Q: The target is holo-[acyl-carrier-protein] synthase from Erysipelothrix: MEHLNLQFQIKPGTDIVYMPRFIDKVDDARWITKILTPKEQTLFYRLQSPKRRLEFICGRFAAKEAYSKAKGVGIGEIDFLDVEILADDLGKPVSECMNVSISHDQDYALAMVIVYENI

The starting nanobody, numbered sequentially, is: EVQLQASGGGFVQPGGSLRLSCAASGAISNIVKMGWFRQAPGKEREFVSAISVRASVRHYYADSVKGRFTISRDNSKNTVYLQMNSLRAEDTATYYCAWELRDPLGINSIYWGQGTQVTVSS

A: Nothing here is measured; all structures and effects on binding are computed predictions.

Q: In the binder, I28 has no stable target contact, while S109 hydrogen-bonds to and rests against target N118. Should I28->V + S109->R go into affinity maturation?

A: Yes; the pair is predicted to boost binding and becomes the working design. V28 makes no lasting contact either. R109 stays against N118 and hydrogen-bonds to the target's N5 backbone. Its longer reach may explain the gain, but neither mutation is isolated.

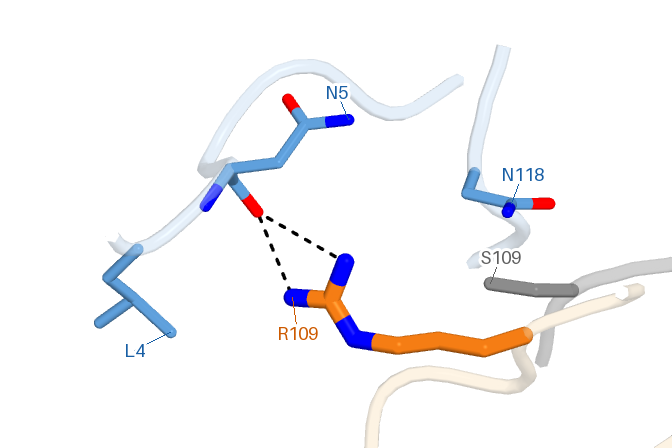
S109->R near target L4, N5 and N118, with the old side chain gray, the new one orange and target residues blue. Here and below, any dashes link polar atoms that lie close in one sampled model; the text follows the consensus of the predictions, so the two can differ.

Q: Binder S52 hydrogen-bonds to target D82. Is S52->D harmful or helpful to the complex?

A: Very harmful, by prediction. No reliable binding arrangement emerges, plausibly because two negative carboxylates would face each other.

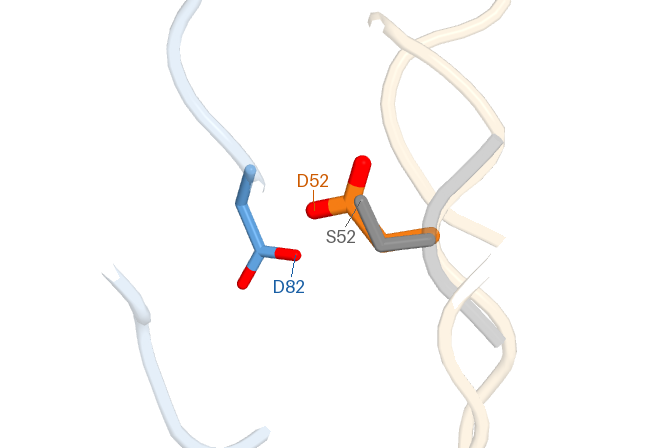
S52->D beside target D82.

Q: Binder I107 lies against target F8, Y116 and E117. With I107->V, does the binder hold on any differently?

A: Not really; modelled binding is about the same, so I107 stays. Valine reaches the same residues, suggesting that isoleucine's extra carbon is dispensable.

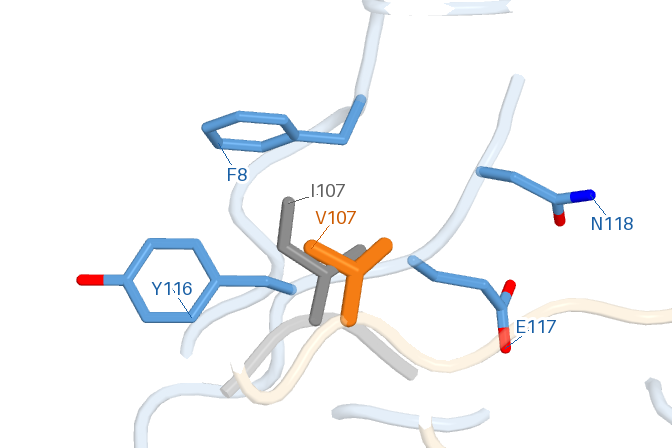
I107->V among target F8, Y116, E117 and N118.

Q: Binder R54 forms a salt bridge with target E96, and binder E100 with target K71, near target E117. Is R54->N + E100->R harmful or helpful?

A: Harmful, apparently, with a large predicted loss. N54 hydrogen-bonds to the target's D82 backbone. R100 pairs with E117 but puts positive charge beside K71. That repulsion could be costly, though either mutation may contribute.

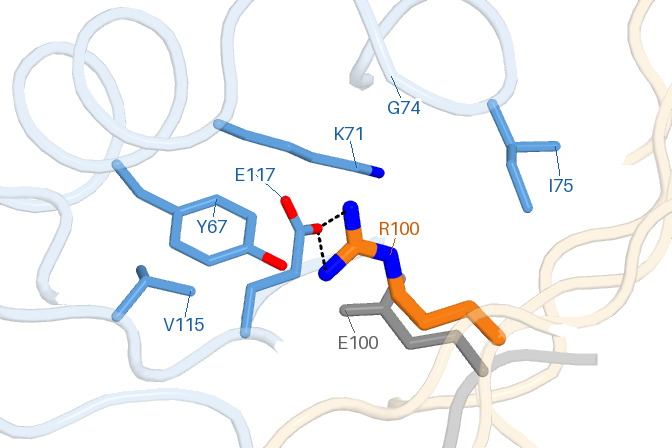
E100->R near target Y67, K71, I75 and E117.

Q: Binder N108 touches target V115 and E117 and pairs backbones with Y116 and N118; binder R109 contacts target N5 and N118. Should I expect N108->R + R109->S to leave binding intact?

A: Expect a change, much for the worse. The complex is too uncertain to read contacts from. Arginine at 108 may fit poorly, but the return to serine at 109 confounds that reading.

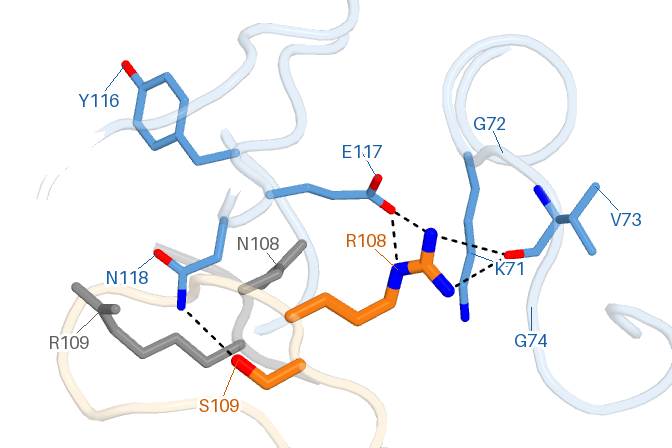
N108->R + R109->S near target K71, Y116, E117 and N118.

Q: Binder K33 hydrogen-bonds to the target backbone at I75 and E77. Binder R58 salt-bridges target D79 and D82 and touches L81. Does K33->P + R58->L improve on the working design?

A: No, predicted binding declines steeply, leaving no trustworthy placement. Neither replacement can supply those hydrogen bonds or salt bridges, and proline may also distort the binder's backbone.

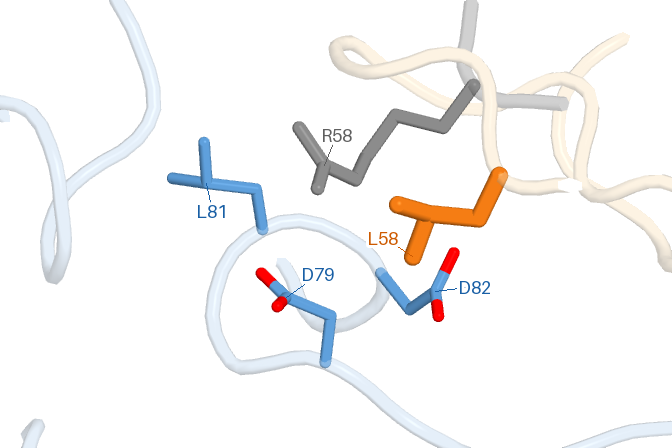
R58->L beside target D79, L81 and D82.

Q: Returning to binder S52 and its hydrogen bond with target D82, should S52->N go into maturation?

A: Optional; predicted binding seems unaffected, and S52 stays. Asparagine keeps the D82 bond and adds one to the target's E77 backbone. Together with the aspartate result, this suggests that a neutral hydrogen-bond donor suits the site.

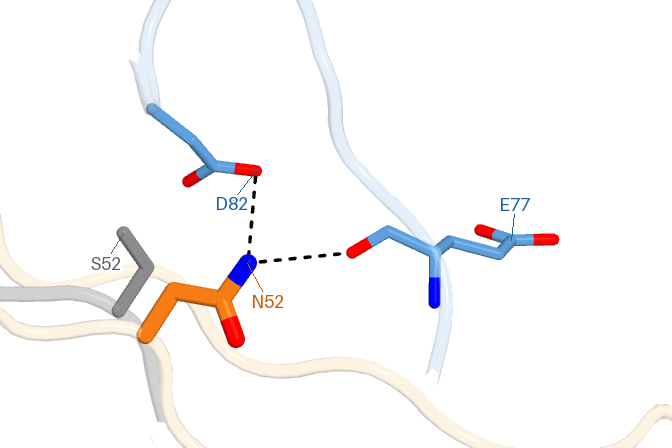
S52->N beside target E77 and D82.

Q: Binder E100 pairs with target K71, and binder G106 grazes target Y116. Does E100->Q + G106->V harm or help the complex?

A: It is predicted to harm it severely, and the new contacts are uncertain. Glutamine lacks the charge for a salt bridge, while valine restricts the loop; either could matter.

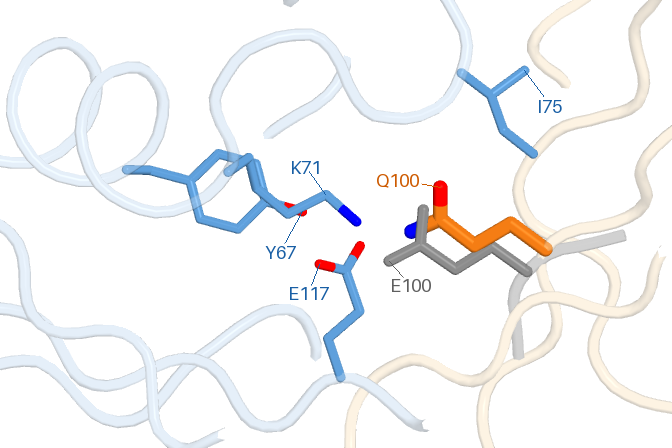
E100->Q near target Y67, K71, I75 and E117.

Q: Binder K33 leans on target I75, besides bonding to the I75 and E77 backbones. Does swapping in K33->Y change the binder's hold?

A: Yes, its modelled hold weakens. Tyrosine keeps the I75 interactions but loses the E77 bond, and binder R54 loses its salt bridge to target E96. A flexible lysine probably serves this loop's backbone oxygens better than a rigid ring does.

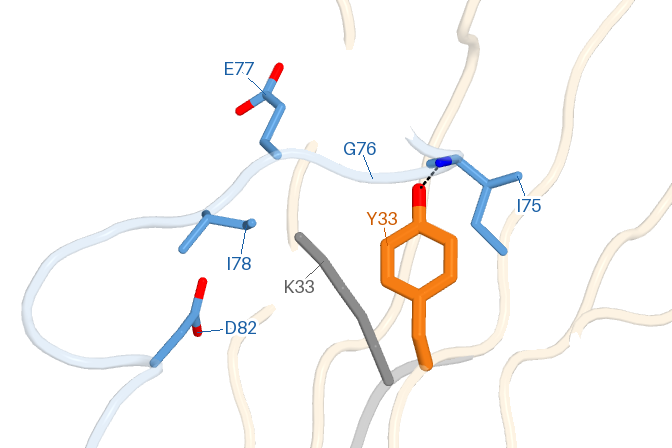
K33->Y near target I75, G76, E77 and D82.

Q: Binder G106 only brushes target Y116. Is G106->V alone harmful or helpful?

A: Harmful, the prediction suggests. Valine still hardly reaches Y116, while binder Y60 and R102 lose packing against target D82 and M98, respectively. Local contacts don't explain the decline; the loop may need glycine's flexibility.

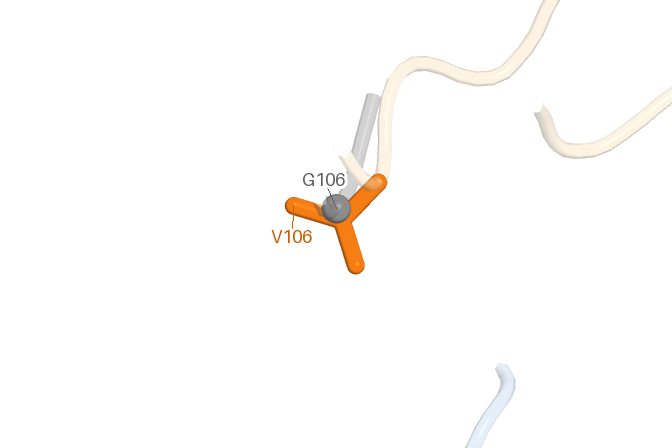
G106->V, with no target residue close enough to show.

Q: Binder S56 and L105 make only glancing contact with target L81 and L6, respectively. Should S56->Q + L105->P leave binding intact, or change it?

A: Change it, with a large computed drop. Q56 skims target T37, P38 and L81, P105 has no persistent contact, and binder R58 loses its salt bridge to target D82. Proline may distort the CDR3 loop, but the two effects cannot be separated.

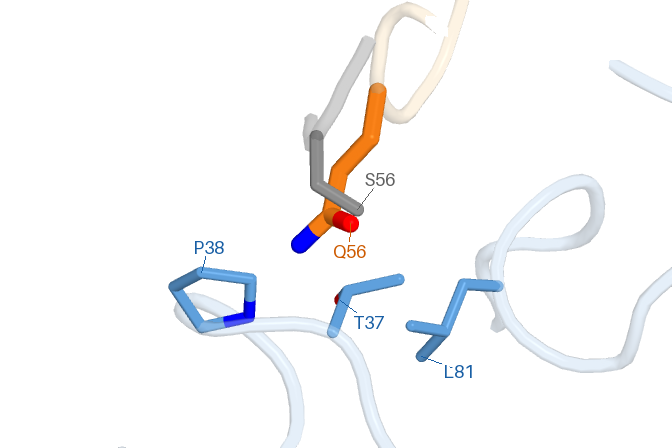
S56->Q near target T37, P38 and L81.

Q: Binder N108 sits against target V115 and E117, its backbone bonded to Y116 and N118. Compared with the working design, does the N108->Y candidate bind better?

A: Yes, predicted binding improves, and this becomes the working design. Tyrosine keeps those contacts, adds packing against target K71 and C97, and hydrogen-bonds to target Y67 and the C97 backbone. Its ring likely fills space that asparagine leaves open, with the hydroxyl anchoring the far end.

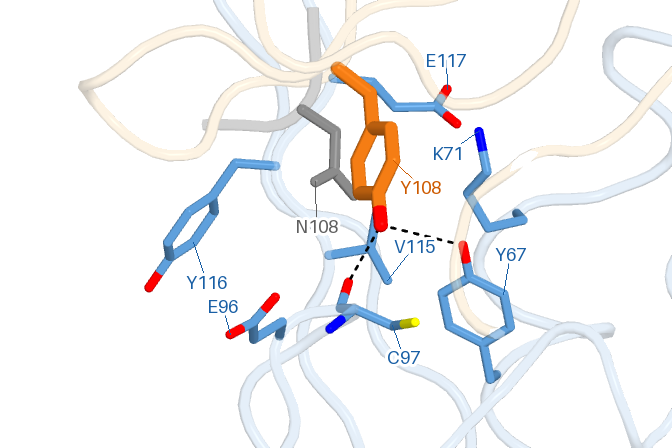
N108->Y among target Y67, K71, C97, V115 and E117.

Q: Binder R58 engages target D79, L81 and D82, and binder R109 meets target N5 and N118. Does R58->T + R109->P belong in maturation?

A: No; it is expected to undermine binding badly, and no dependable complex emerges. Threonine cannot replace the salt bridges, and proline may disturb the backbone pairing at neighbouring binder Y108.

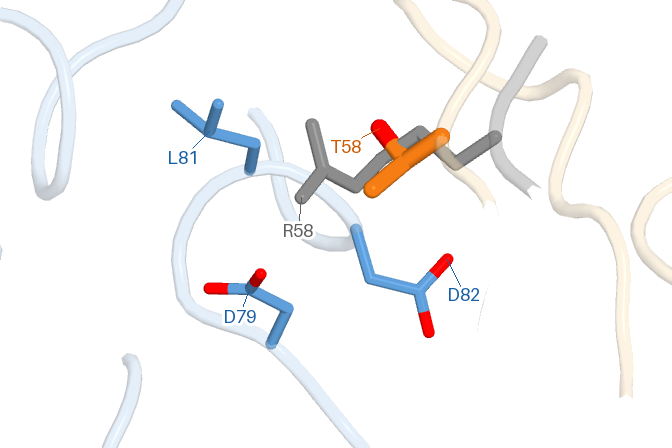
R58->T beside target D79, L81 and D82.

Q: Binder S56 has just a faint contact with target L81. Is S56->G harmful or helpful to the complex?

A: Neither; it is modelled as roughly neutral, and S56 stays. Glycine gives up that contact, which presumably contributes little.

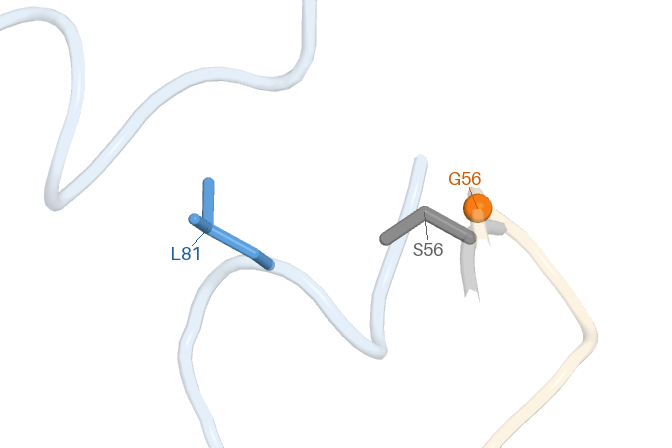
S56->G beside target L81.

Q: Binder E100 salt-bridges target K71 and touches I75, but lies near the like-charged target E117. Does the binder hold on differently with E100->L?

A: Yes, it is predicted to lose much of its hold, with no convincing placement. Every candidate that removes this glutamate fares far worse, suggesting that pairing with K71 outweighs any repulsion from E117.

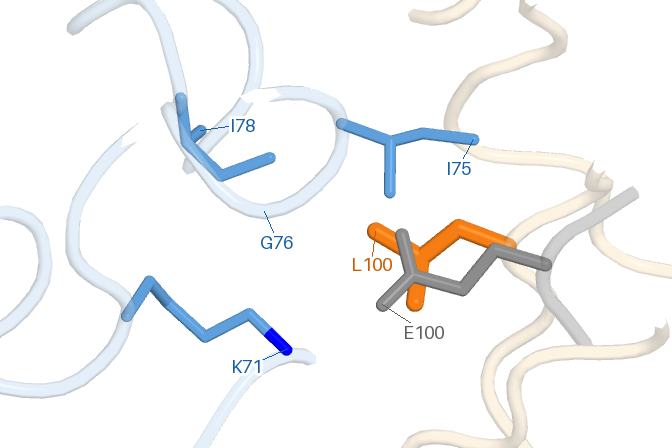
E100->L near target K71, I75, G76 and I78.

Q: Binder R54 now hydrogen-bonds to the target's E96 backbone, without its earlier salt bridge. Is R54->L harmful or helpful?

A: Helpful, according to the prediction, so it joins the working design. Leucine nestles against target E96 and C97. Nearby, binder A55 gains contact with target V83, and binder S56 bonds to the target's L81 backbone. A compact nonpolar side chain may let CDR2 settle more snugly.

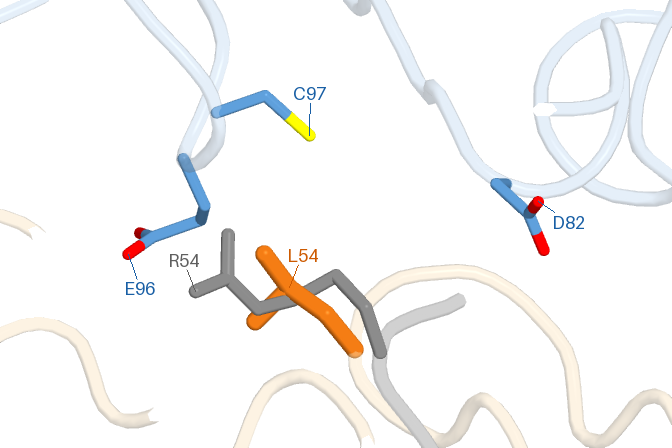
R54->L near target D82, E96 and C97.

Q: Binder I31 has no consistent target contact. Should I expect I31->T to leave binding intact?

A: Yes, expect it to stay intact. Threonine makes no stable contact either, which probably explains the indifference. I31 is retained.

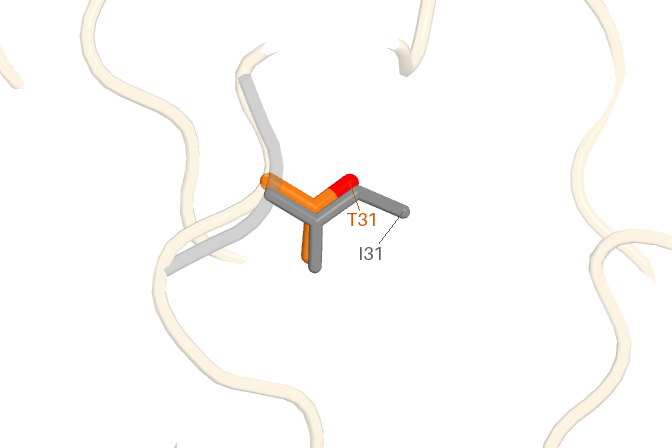
I31->T, with no target residue near enough to draw.

Q: Which design comes out best overall?

A: The one carrying I28->V + R54->L + N108->Y + S109->R, which has a confidently modelled interface and is predicted to bind far better than the start: EVQLQASGGGFVQPGGSLRLSCAASGAVSNIVKMGWFRQAPGKEREFVSAISVLASVRHYYADSVKGRFTISRDNSKNTVYLQMNSLRAEDTATYYCAWELRDPLGIYRIYWGQGTQVTVSS

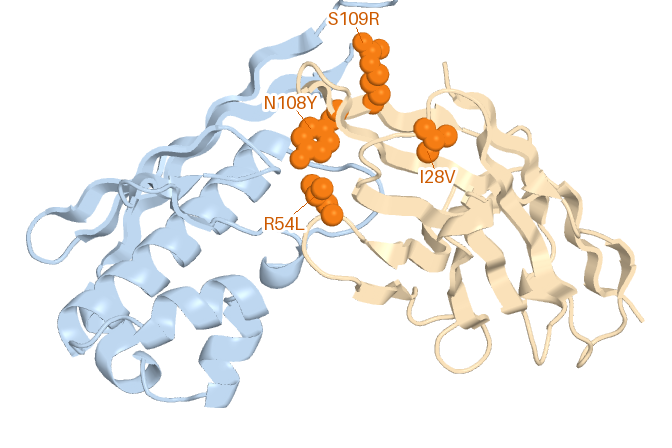
The final complex, with the target pale blue, the binder pale orange and side chains that differ from the start as orange spheres.

Q: What does this target want from a binder?

A: The predictions favor well-placed charges around a nonpolar contact. Binder F37, A98 and I110 surround target I75, while lysine at binder 33 bonds to that loop's backbone and glutamate at binder 100 pairs with target K71. The target's acidic D79 and D82 suit binder R58, Y60 and a neutral donor, serine or asparagine, at 52.

Along the target's V115 to N118 strand, they favor backbone pairing and tyrosine at binder 108, with isoleucine or valine at 107. Alongside that tyrosine, leucine at 54 suits target E96 and C97. The arginines at binder 58 and 109 look useful, though neither is changed alone.

They argue against an acid at binder 52, tyrosine at 33, valine at 106 and losing the glutamate at 100. Prolines at 33, 105 and 109 and arginine at 108 also look risky, but each appears only with a second mutation.